Tuning a minibinder against a GntR family regulator

The target, a GntR family transcriptional regulator from Mycoplasmopsis felis: MRSIVVSAYQKLESIGAIYSISKRGHFVAENFHNLIKPIPFMLDVDRIFSNEVTSIKPNWFQEKNIIFVNGFRTFEKQLEKKGQIIGQAEIYISLKVVDLYEPLNLNKPLVASLNDRKALKNIVYELKYEKCSKLNDELLVVITFWGYDNDSVSIAGKYYIKPEFFKFYHQEFSLNH

The starting minibinder, 73 residues long: MILAIDDEYEDDGRTHIDATVTFGDEIATLYIVWDGDDLRELEIEYESEPTDEMRLQVVIATPFANFARLYLV

Co-folded model of the target and the binder:
Amino acid sequence: MRSIVVSAYQKLESIGAIYSISKRGHFVAENFHNLIKPIPFMLDVDRIFSNEVTSIKPNWFQEKNIIFVNGFRTFEKQLEKKGQIIGQAEIYISLKVVDLYEPLNLNKPLVASLNDRKALKNIVYELKYEKCSKLNDELLVVITFWGYDNDSVSIAGKYYIKPEFFKFYHQEFSLNH
Amino acid sequence: MILAIDDEYEDDGRTHIDATVTFGDEIATLYIVWDGDDLRELEIEYESEPTDEMRLQVVIATPFANFARLYLV
Repeated sequence: MRSIVVSAYQKLESIGAIYSISKRGHFVAENFHNLIKPIPFMLDVDRIFSNEVTSIKPNWFQEKNIIFVNGFRTFEKQLEKKGQIIGQAEIYISLKVVDLYEPLNLNKPLVASLNDRKALKNIVYELKYEKCSKLNDELLVVITFWGYDNDSVSIAGKYYIKPEFFKFYHQEFSLNH
Repeated sequence: MILAIDDEYEDDGRTHIDATVTFGDEIATLYIVWDGDDLRELEIEYESEPTDEMRLQVVIATPFANFARLYLV
């Protein structure tokens, strides 16, 4: 099949993603300081507070077809910068993966804990810039995710972040101006 | 956009990510190799001729895949 991959790579270069590509895509970027990875996504946060909470199933589970067969444990995160809450998250972990009363290390990403248990085979992220009522802002970066073990949903969650603290720097646009 | 991480594995100190990007009715498959924060390889297979909007989603999705696995949950 003649690949349309070459055309897509050329577009990546034209919008400031500085990659030189070949027929099979093995290359090193020639202009490293313009490579998007140093600052393409930056979560500008000083501290994250994590707490386990009790919650009911949120409405968006139905929209994403998320079903926790044996129930779930819920964790809430607050993202803080210079004493201000600039983001928050809700995270749900399947009771198939963790026990109801088992202590969990909230000081590291819960996805990493699931990887250690081989309880996460794949994960899906939805990235949107949406108007919502969280954090007293009109527009937020909203990241919804859900992941599966071999059989069923093992983790799901939603992040809400003020755009000025979640930056993507690119020649053609910014999630945060 | 929707970014599905279909597979992730380590090989020789590099992270390999197989992902699917969906934007509206457009779909692309990405084969990405990261060496830490360095993008070493990117191969993109579009299911149909991509719009400019879809090409932009792929540009966003590629670094986001690495960011999400390192810094989100």

The site initially has two main parts. The binder's first strand pairs, backbone to backbone, with target Ile123, Tyr125 and Leu127. The binder's helix, notably Phe64, Phe67 and Leu72, covers a hydrophobic patch that includes target Phe41, Tyr125, Ile143 and Phe166.

Every structure here, and every gain, loss or tie, is a computational estimate rather than a measurement. Each design is built from and compared with the best so far, called the reference.

The first design combines p.Glu45Val and p.Ile60Met, and predicted affinity stays about level. On the binder's fourth strand, Val45 meets target Phe27, whereas the glutamate had no stable partner. On the helix, position 60 leaves target Phe41 for Tyr169, Glu172 and Phe173 as the binder shifts. Gains and losses may cancel, and neither mutation is kept.

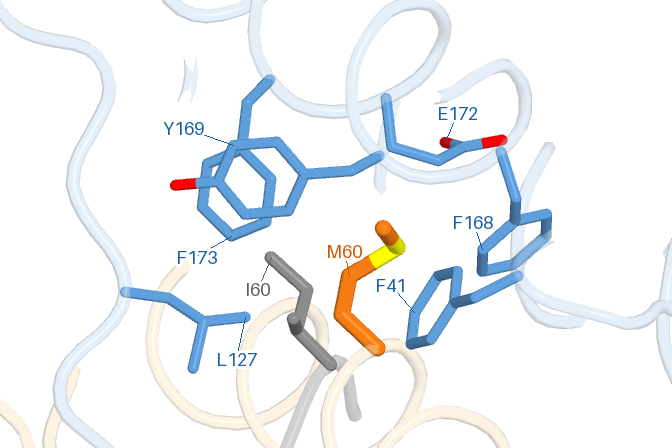
Binder p.Ile60Met, with the old side chain gray, the new one orange, and target residues including Phe41, Tyr169 and Phe173 blue. In every panel, a dashed line is a polar contact in that particular model; the text goes by what most predictions agree on, which may be fewer bonds.

With p.Leu42Val and p.Ile60Leu, predicted binding is weaker. Binder position 42, on the fourth strand, goes from no lasting contact to grazing target Phe27. Leu60 lies against target Phe168 instead of Phe41. Binder Leu72 gains target Tyr125, but binder Phe64 loses Phe166. Leucine and isoleucine branch differently, which may be enough to disturb the helix's fit. The reference stands.

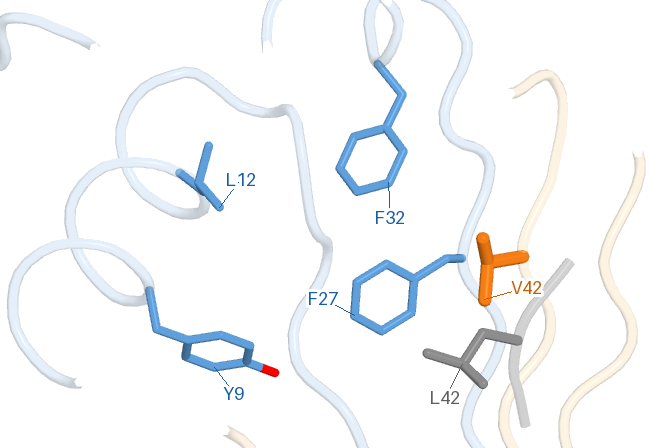
Binder p.Leu42Val with target Tyr9, Leu12, Phe27 and Phe32.

Together, p.Ala4Trp, p.Ile5Trp and p.Phe67Met make the design far less likely to bind, by the model. In the reference, Ala4 and Ile5 fit against the target strand from Ile123 to Tyr125, while Phe67 covers target Phe41, Leu43 and Phe166. The mutant cannot be placed reliably, so its contacts are unknown. Tryptophans might crowd the paired strands, and methionine gives up an aromatic face. All three are discarded.

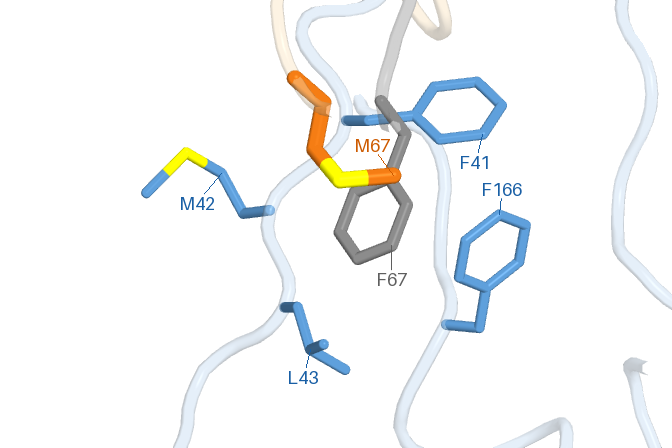
Binder p.Phe67Met with target Phe41, Met42, Leu43 and Phe166.

On its own, p.Leu42Val is predicted to be harmless. Neither side chain holds a steady contact with the target, and the reference keeps leucine. This suggests that the earlier pair's loss comes from p.Ile60Leu, or from the two mutations in combination.

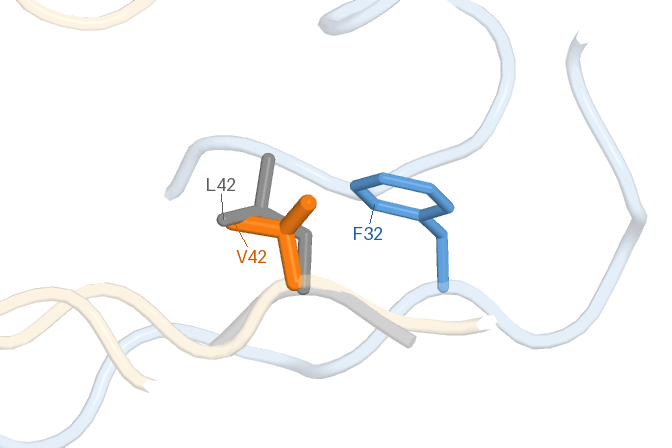
Binder p.Leu42Val near target Phe32, with the old binder overlaid on the new pose.

Next comes p.Thr22Ile, and predicted affinity increases. Neither residue at this second-strand position engages the target, so local contacts do not explain the gain. The binder does shift, and its Leu72 picks up target Tyr125. Isoleucine retains threonine's strand-friendly branching while being more hydrophobic, so it may act through the binder's own fold. This design becomes the reference.

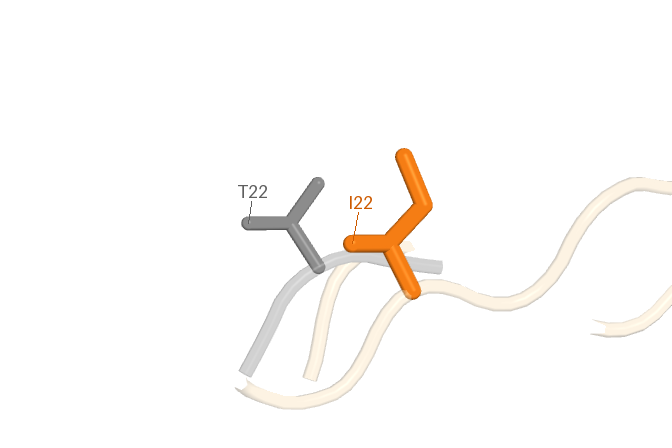
Binder p.Thr22Ile, with no target residue close enough to draw.

The combination of p.Leu3Trp, p.Ile5Val and p.Val73Trp is predicted to be very harmful. Beforehand, Leu3 and Ile5 make backbone hydrogen bonds to target Tyr125 and Ile123, and the terminal Val73 nestles against target Val111 and Phe145. Afterward, no trustworthy arrangement emerges, and the set is dropped. Bulk on the first strand is again a suspect, but so are the shorter side chain at 5 and crowding at 73.

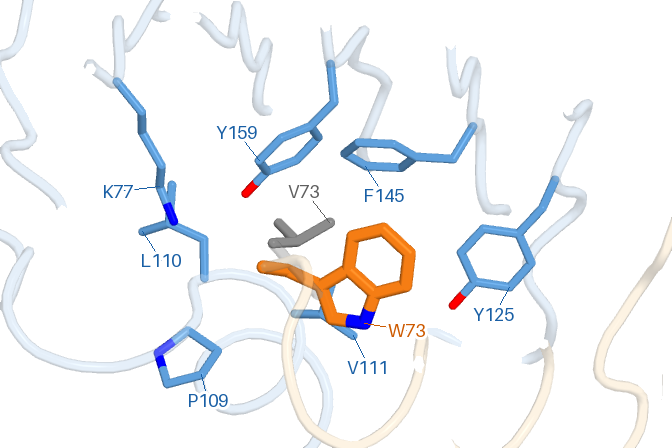
Binder p.Val73Trp among target residues including Val111, Tyr125 and Phe145.

Predicted affinity decreases with the helix mutations p.Asp52Glu and p.Leu72Ile. Asp52 only brushes target Arg2 and Val5, and Glu52 has no regular partner. Ile72 keeps the leucine's contacts with target Tyr125 and Tyr159 but loses Ile143 as the binder moves. Branching nearer the backbone may shorten its reach into the patch, though the mutations are not tested separately. Neither is retained.

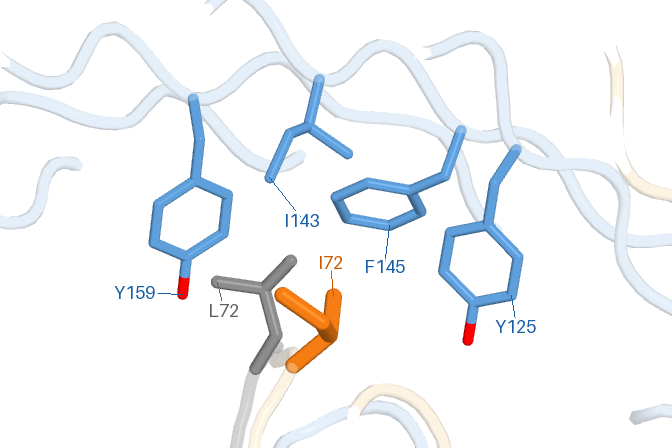
Binder p.Leu72Ile with target Tyr125, Ile143, Phe145 and Tyr159.

Pairing p.Glu43Asp with p.Val59Glu makes predicted binding much stronger. Where Glu43 had no steady partner, the shorter Asp43 hydrogen-bonds from the fourth strand to target Asn31 and His33. On the helix, position 59 leaves target Tyr9 to lie against Ser174 and Leu175, hydrogen-bonding to the latter's backbone.

The binder also resettles, with its Asp37 and Leu39 forming backbone hydrogen bonds to target Ile39 and Lys37. Closer pairing along this second stretch of the target plausibly contributes, although neither mutation can take sole credit. Both enter the reference.

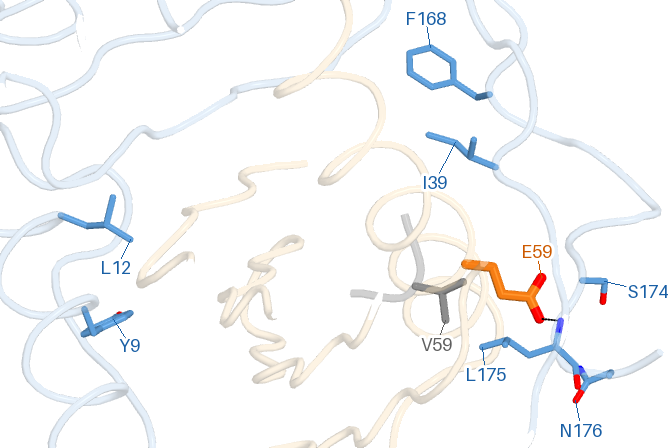
Binder p.Val59Glu with target residues including Tyr9, Ser174 and Leu175.

With p.Ala4Ser and p.Tyr46Leu, predicted affinity decreases sharply. Position 4 touches the target strand only lightly either way. Tyr46, on the fourth strand, pairs with the backbone of target Val28 and rests against Val28 and Glu30, whereas Leu46 merely skims target Ser22. The binder shifts, and its Leu3 loses its packing with target Tyr125. The tyrosine may anchor the fourth strand, though a polar serine at 4 could also matter. The reference is unchanged.

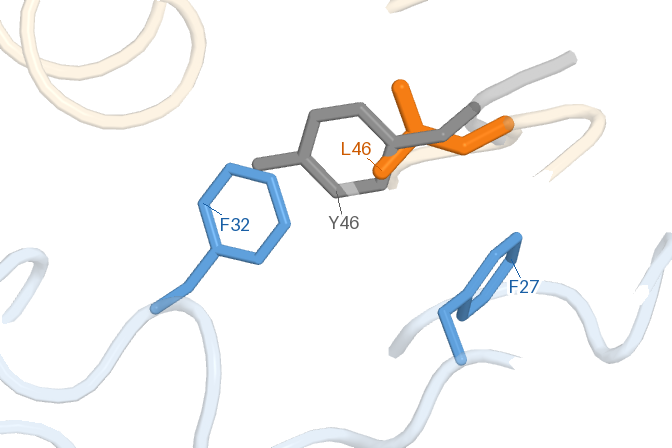
Binder p.Tyr46Leu with target Phe27 and Phe32, the old binder overlaid on the new pose.

A design carrying p.Ile2Thr, p.Ile27Leu and p.Glu49Phe is much less likely to bind, by the model. Thr2 loosens the isoleucine's contact with target Glu126. Binder position 27, on the third strand, gains a faint touch of target Ile21, and in a loop Phe49 presses on target Val28, which the glutamate only grazed. Meanwhile, backbone hydrogen bonds to target Leu35, Lys37 and Ile39 disappear. The local gains apparently cannot offset the wider rearrangement, and the design is set aside.

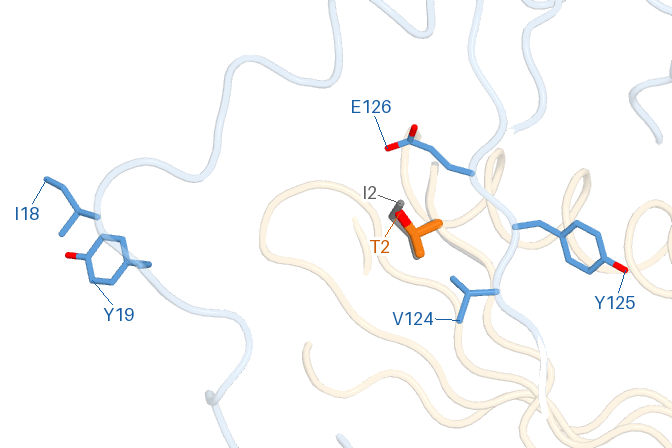
Binder p.Ile2Thr with target residues including Val124, Tyr125 and Glu126.

The single mutation p.Glu41Phe is predicted to be harmful. Glu41, on the fourth strand, lies against target His33, which the phenylalanine hardly reaches. The binder moves and loses backbone bonds to target Lys37 and Ile39. A flexible, polar side chain seems to suit this histidine better than a rigid, nonpolar ring, and glutamate stays.

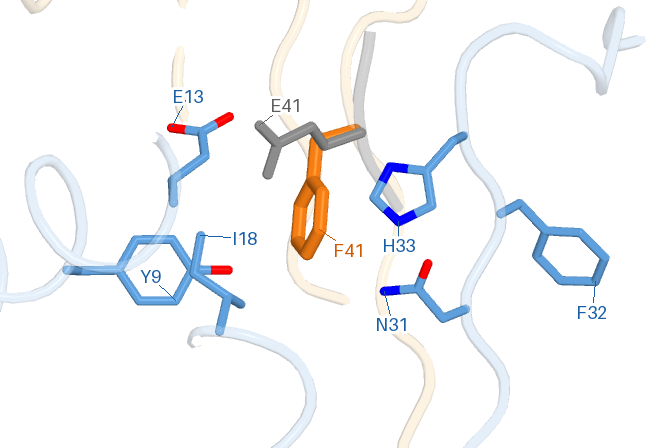
Binder p.Glu41Phe with target residues including Asn31, Phe32 and His33, the old binder overlaid on the new pose.

Introducing p.Ile44Val, p.Glu45Thr and p.Pro63Gly gives stronger predicted binding. Val44 keeps the backbone bond to target Glu30 but gives up packing against Glu30 and Phe32. Thr45 settles on target Phe27, which the glutamate only brushed. In the helix, Gly63 loses proline's contacts with target Pro40 and Phe173 and sits lightly by Ile39 and Phe41.

As the pose adjusts, binder Ile60 and Phe64 gain target Phe41, and binder Leu56 gains His170, although the backbone bond to target Ile39 is lost. Removing proline may let the helix seat better, and threonine generally suits strands, but their contributions are not separated. All three join the reference.

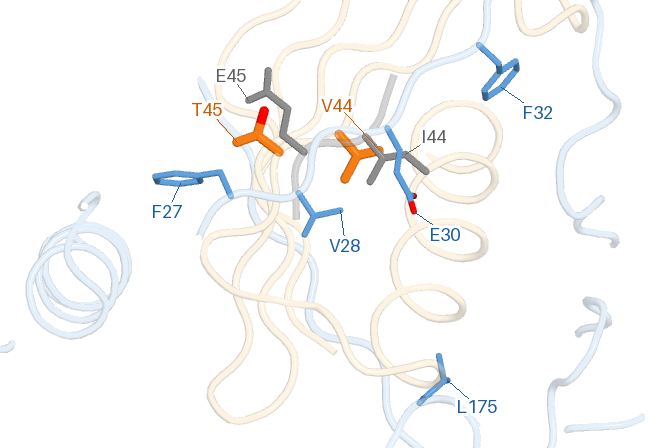
Binder p.Ile44Val and p.Glu45Thr with target residues including Phe27, Glu30 and Phe32.

After p.Trp34Tyr, p.Tyr46Lys and p.Glu49Leu, predicted binding is far weaker. Position 34, on the third strand, stays in marginal contact with target Pro38, and position 49 loses only glancing contacts. Lys46, however, gives up tyrosine's backbone bond to target Val28, along with its packing and hydrogen bond to Glu30. Both designs that replace Tyr46 fare badly, suggesting that it matters, although each carries other mutations. The reference holds.

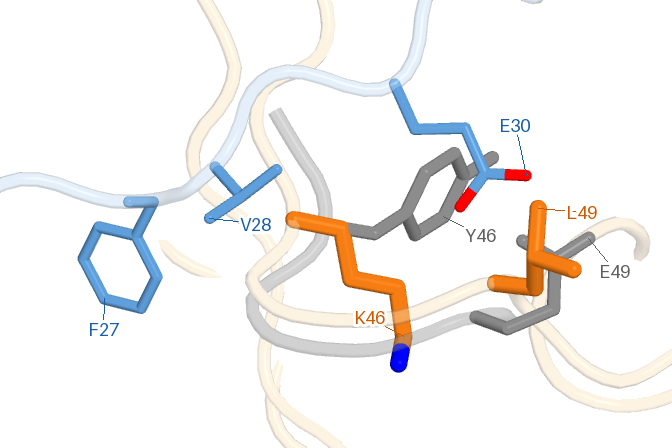
Binder p.Tyr46Lys and p.Glu49Leu with target Phe27, Val28 and Glu30, the old binder overlaid on the new pose.

With p.Leu42Glu alone, predicted affinity decreases steeply. Leu42 now pairs with the backbone of target Phe32 and packs against it. Glu42 does neither, and neighboring Glu41 loses target His33. A charge is probably costly beside that aromatic ring. Valine's earlier tolerance fits this reading, since it is hydrophobic and the position was not yet engaged. Leucine stays.

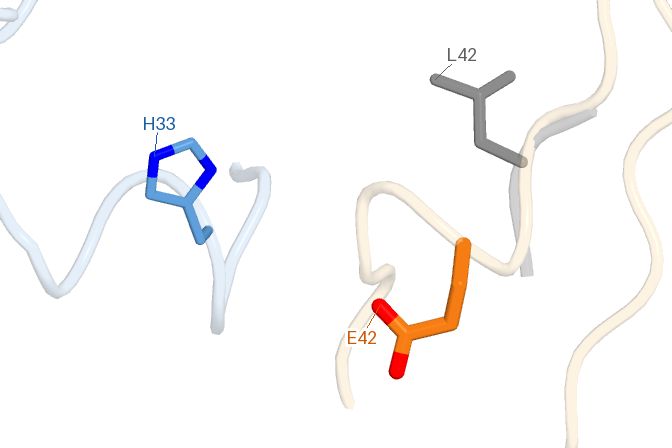
Binder p.Leu42Glu near target His33, with the old binder overlaid on the new pose.

The reversion p.Val44Ile leaves predicted affinity essentially unchanged. Val44's backbone bond to target Glu30 gives way to light contact with Ala29 and Glu30, at no evident cost. The earlier three-mutation gain therefore probably owes more to p.Glu45Thr, p.Pro63Gly or both. The reference keeps valine.

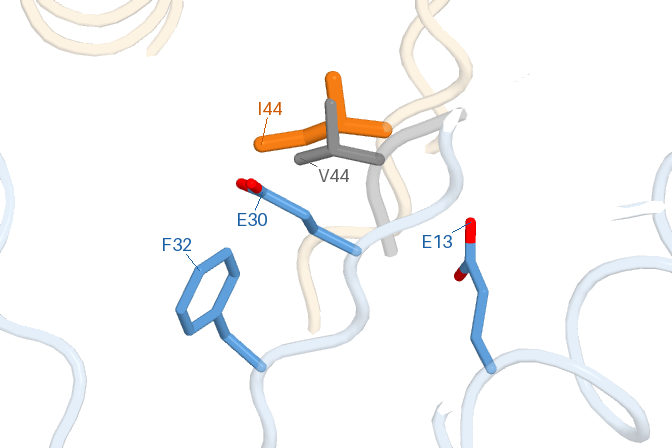
Binder p.Val44Ile with target Glu13, Glu30 and Phe32.

The best design overall carries p.Thr22Ile, p.Glu43Asp, p.Ile44Val, p.Glu45Thr, p.Val59Glu and p.Pro63Gly. Its predicted binding is much stronger than the starting design's, and its interface is modelled with confidence.

Its sequence: MILAIDDEYEDDGRTHIDATVIFGDEIATLYIVWDGDDLRELDVTYESEPTDEMRLQVEIATGFANFARLYLV

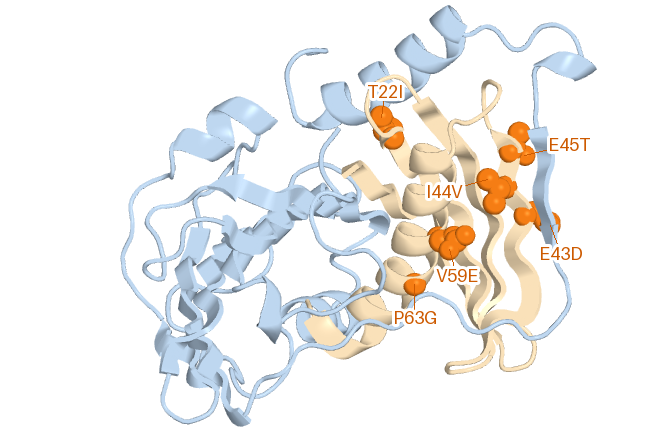
The final complex, with the target pale blue, the binder pale orange, and side chains that differ from the start as orange spheres.

The predictions favor a binder that pairs with two stretches of target backbone. Binder Met1, Leu3 and Ile5 follow target Leu127, Tyr125 and Ile123, while binder Leu42, Val44 and Tyr46 follow target Phe32, Glu30 and Val28. Along that fourth strand, they favor polar Glu41, hydrophobic Leu42, valine or isoleucine at 44, and probably tyrosine at 46. The target's aromatic-rich patch calls for hydrophobic side chains, supplied by binder Ile60, Phe64, Phe67, Leu72 and Val73.

Binder Ile22 appears to help indirectly. Asp43 with Glu59, and Thr45 with Gly63, are supported only in combination, and of these only Thr45 remains a clear contact in the final complex. The predictions argue against glutamate at 42 and phenylalanine at 41 and, less certainly, against tryptophans on the first strand or replacing Tyr46.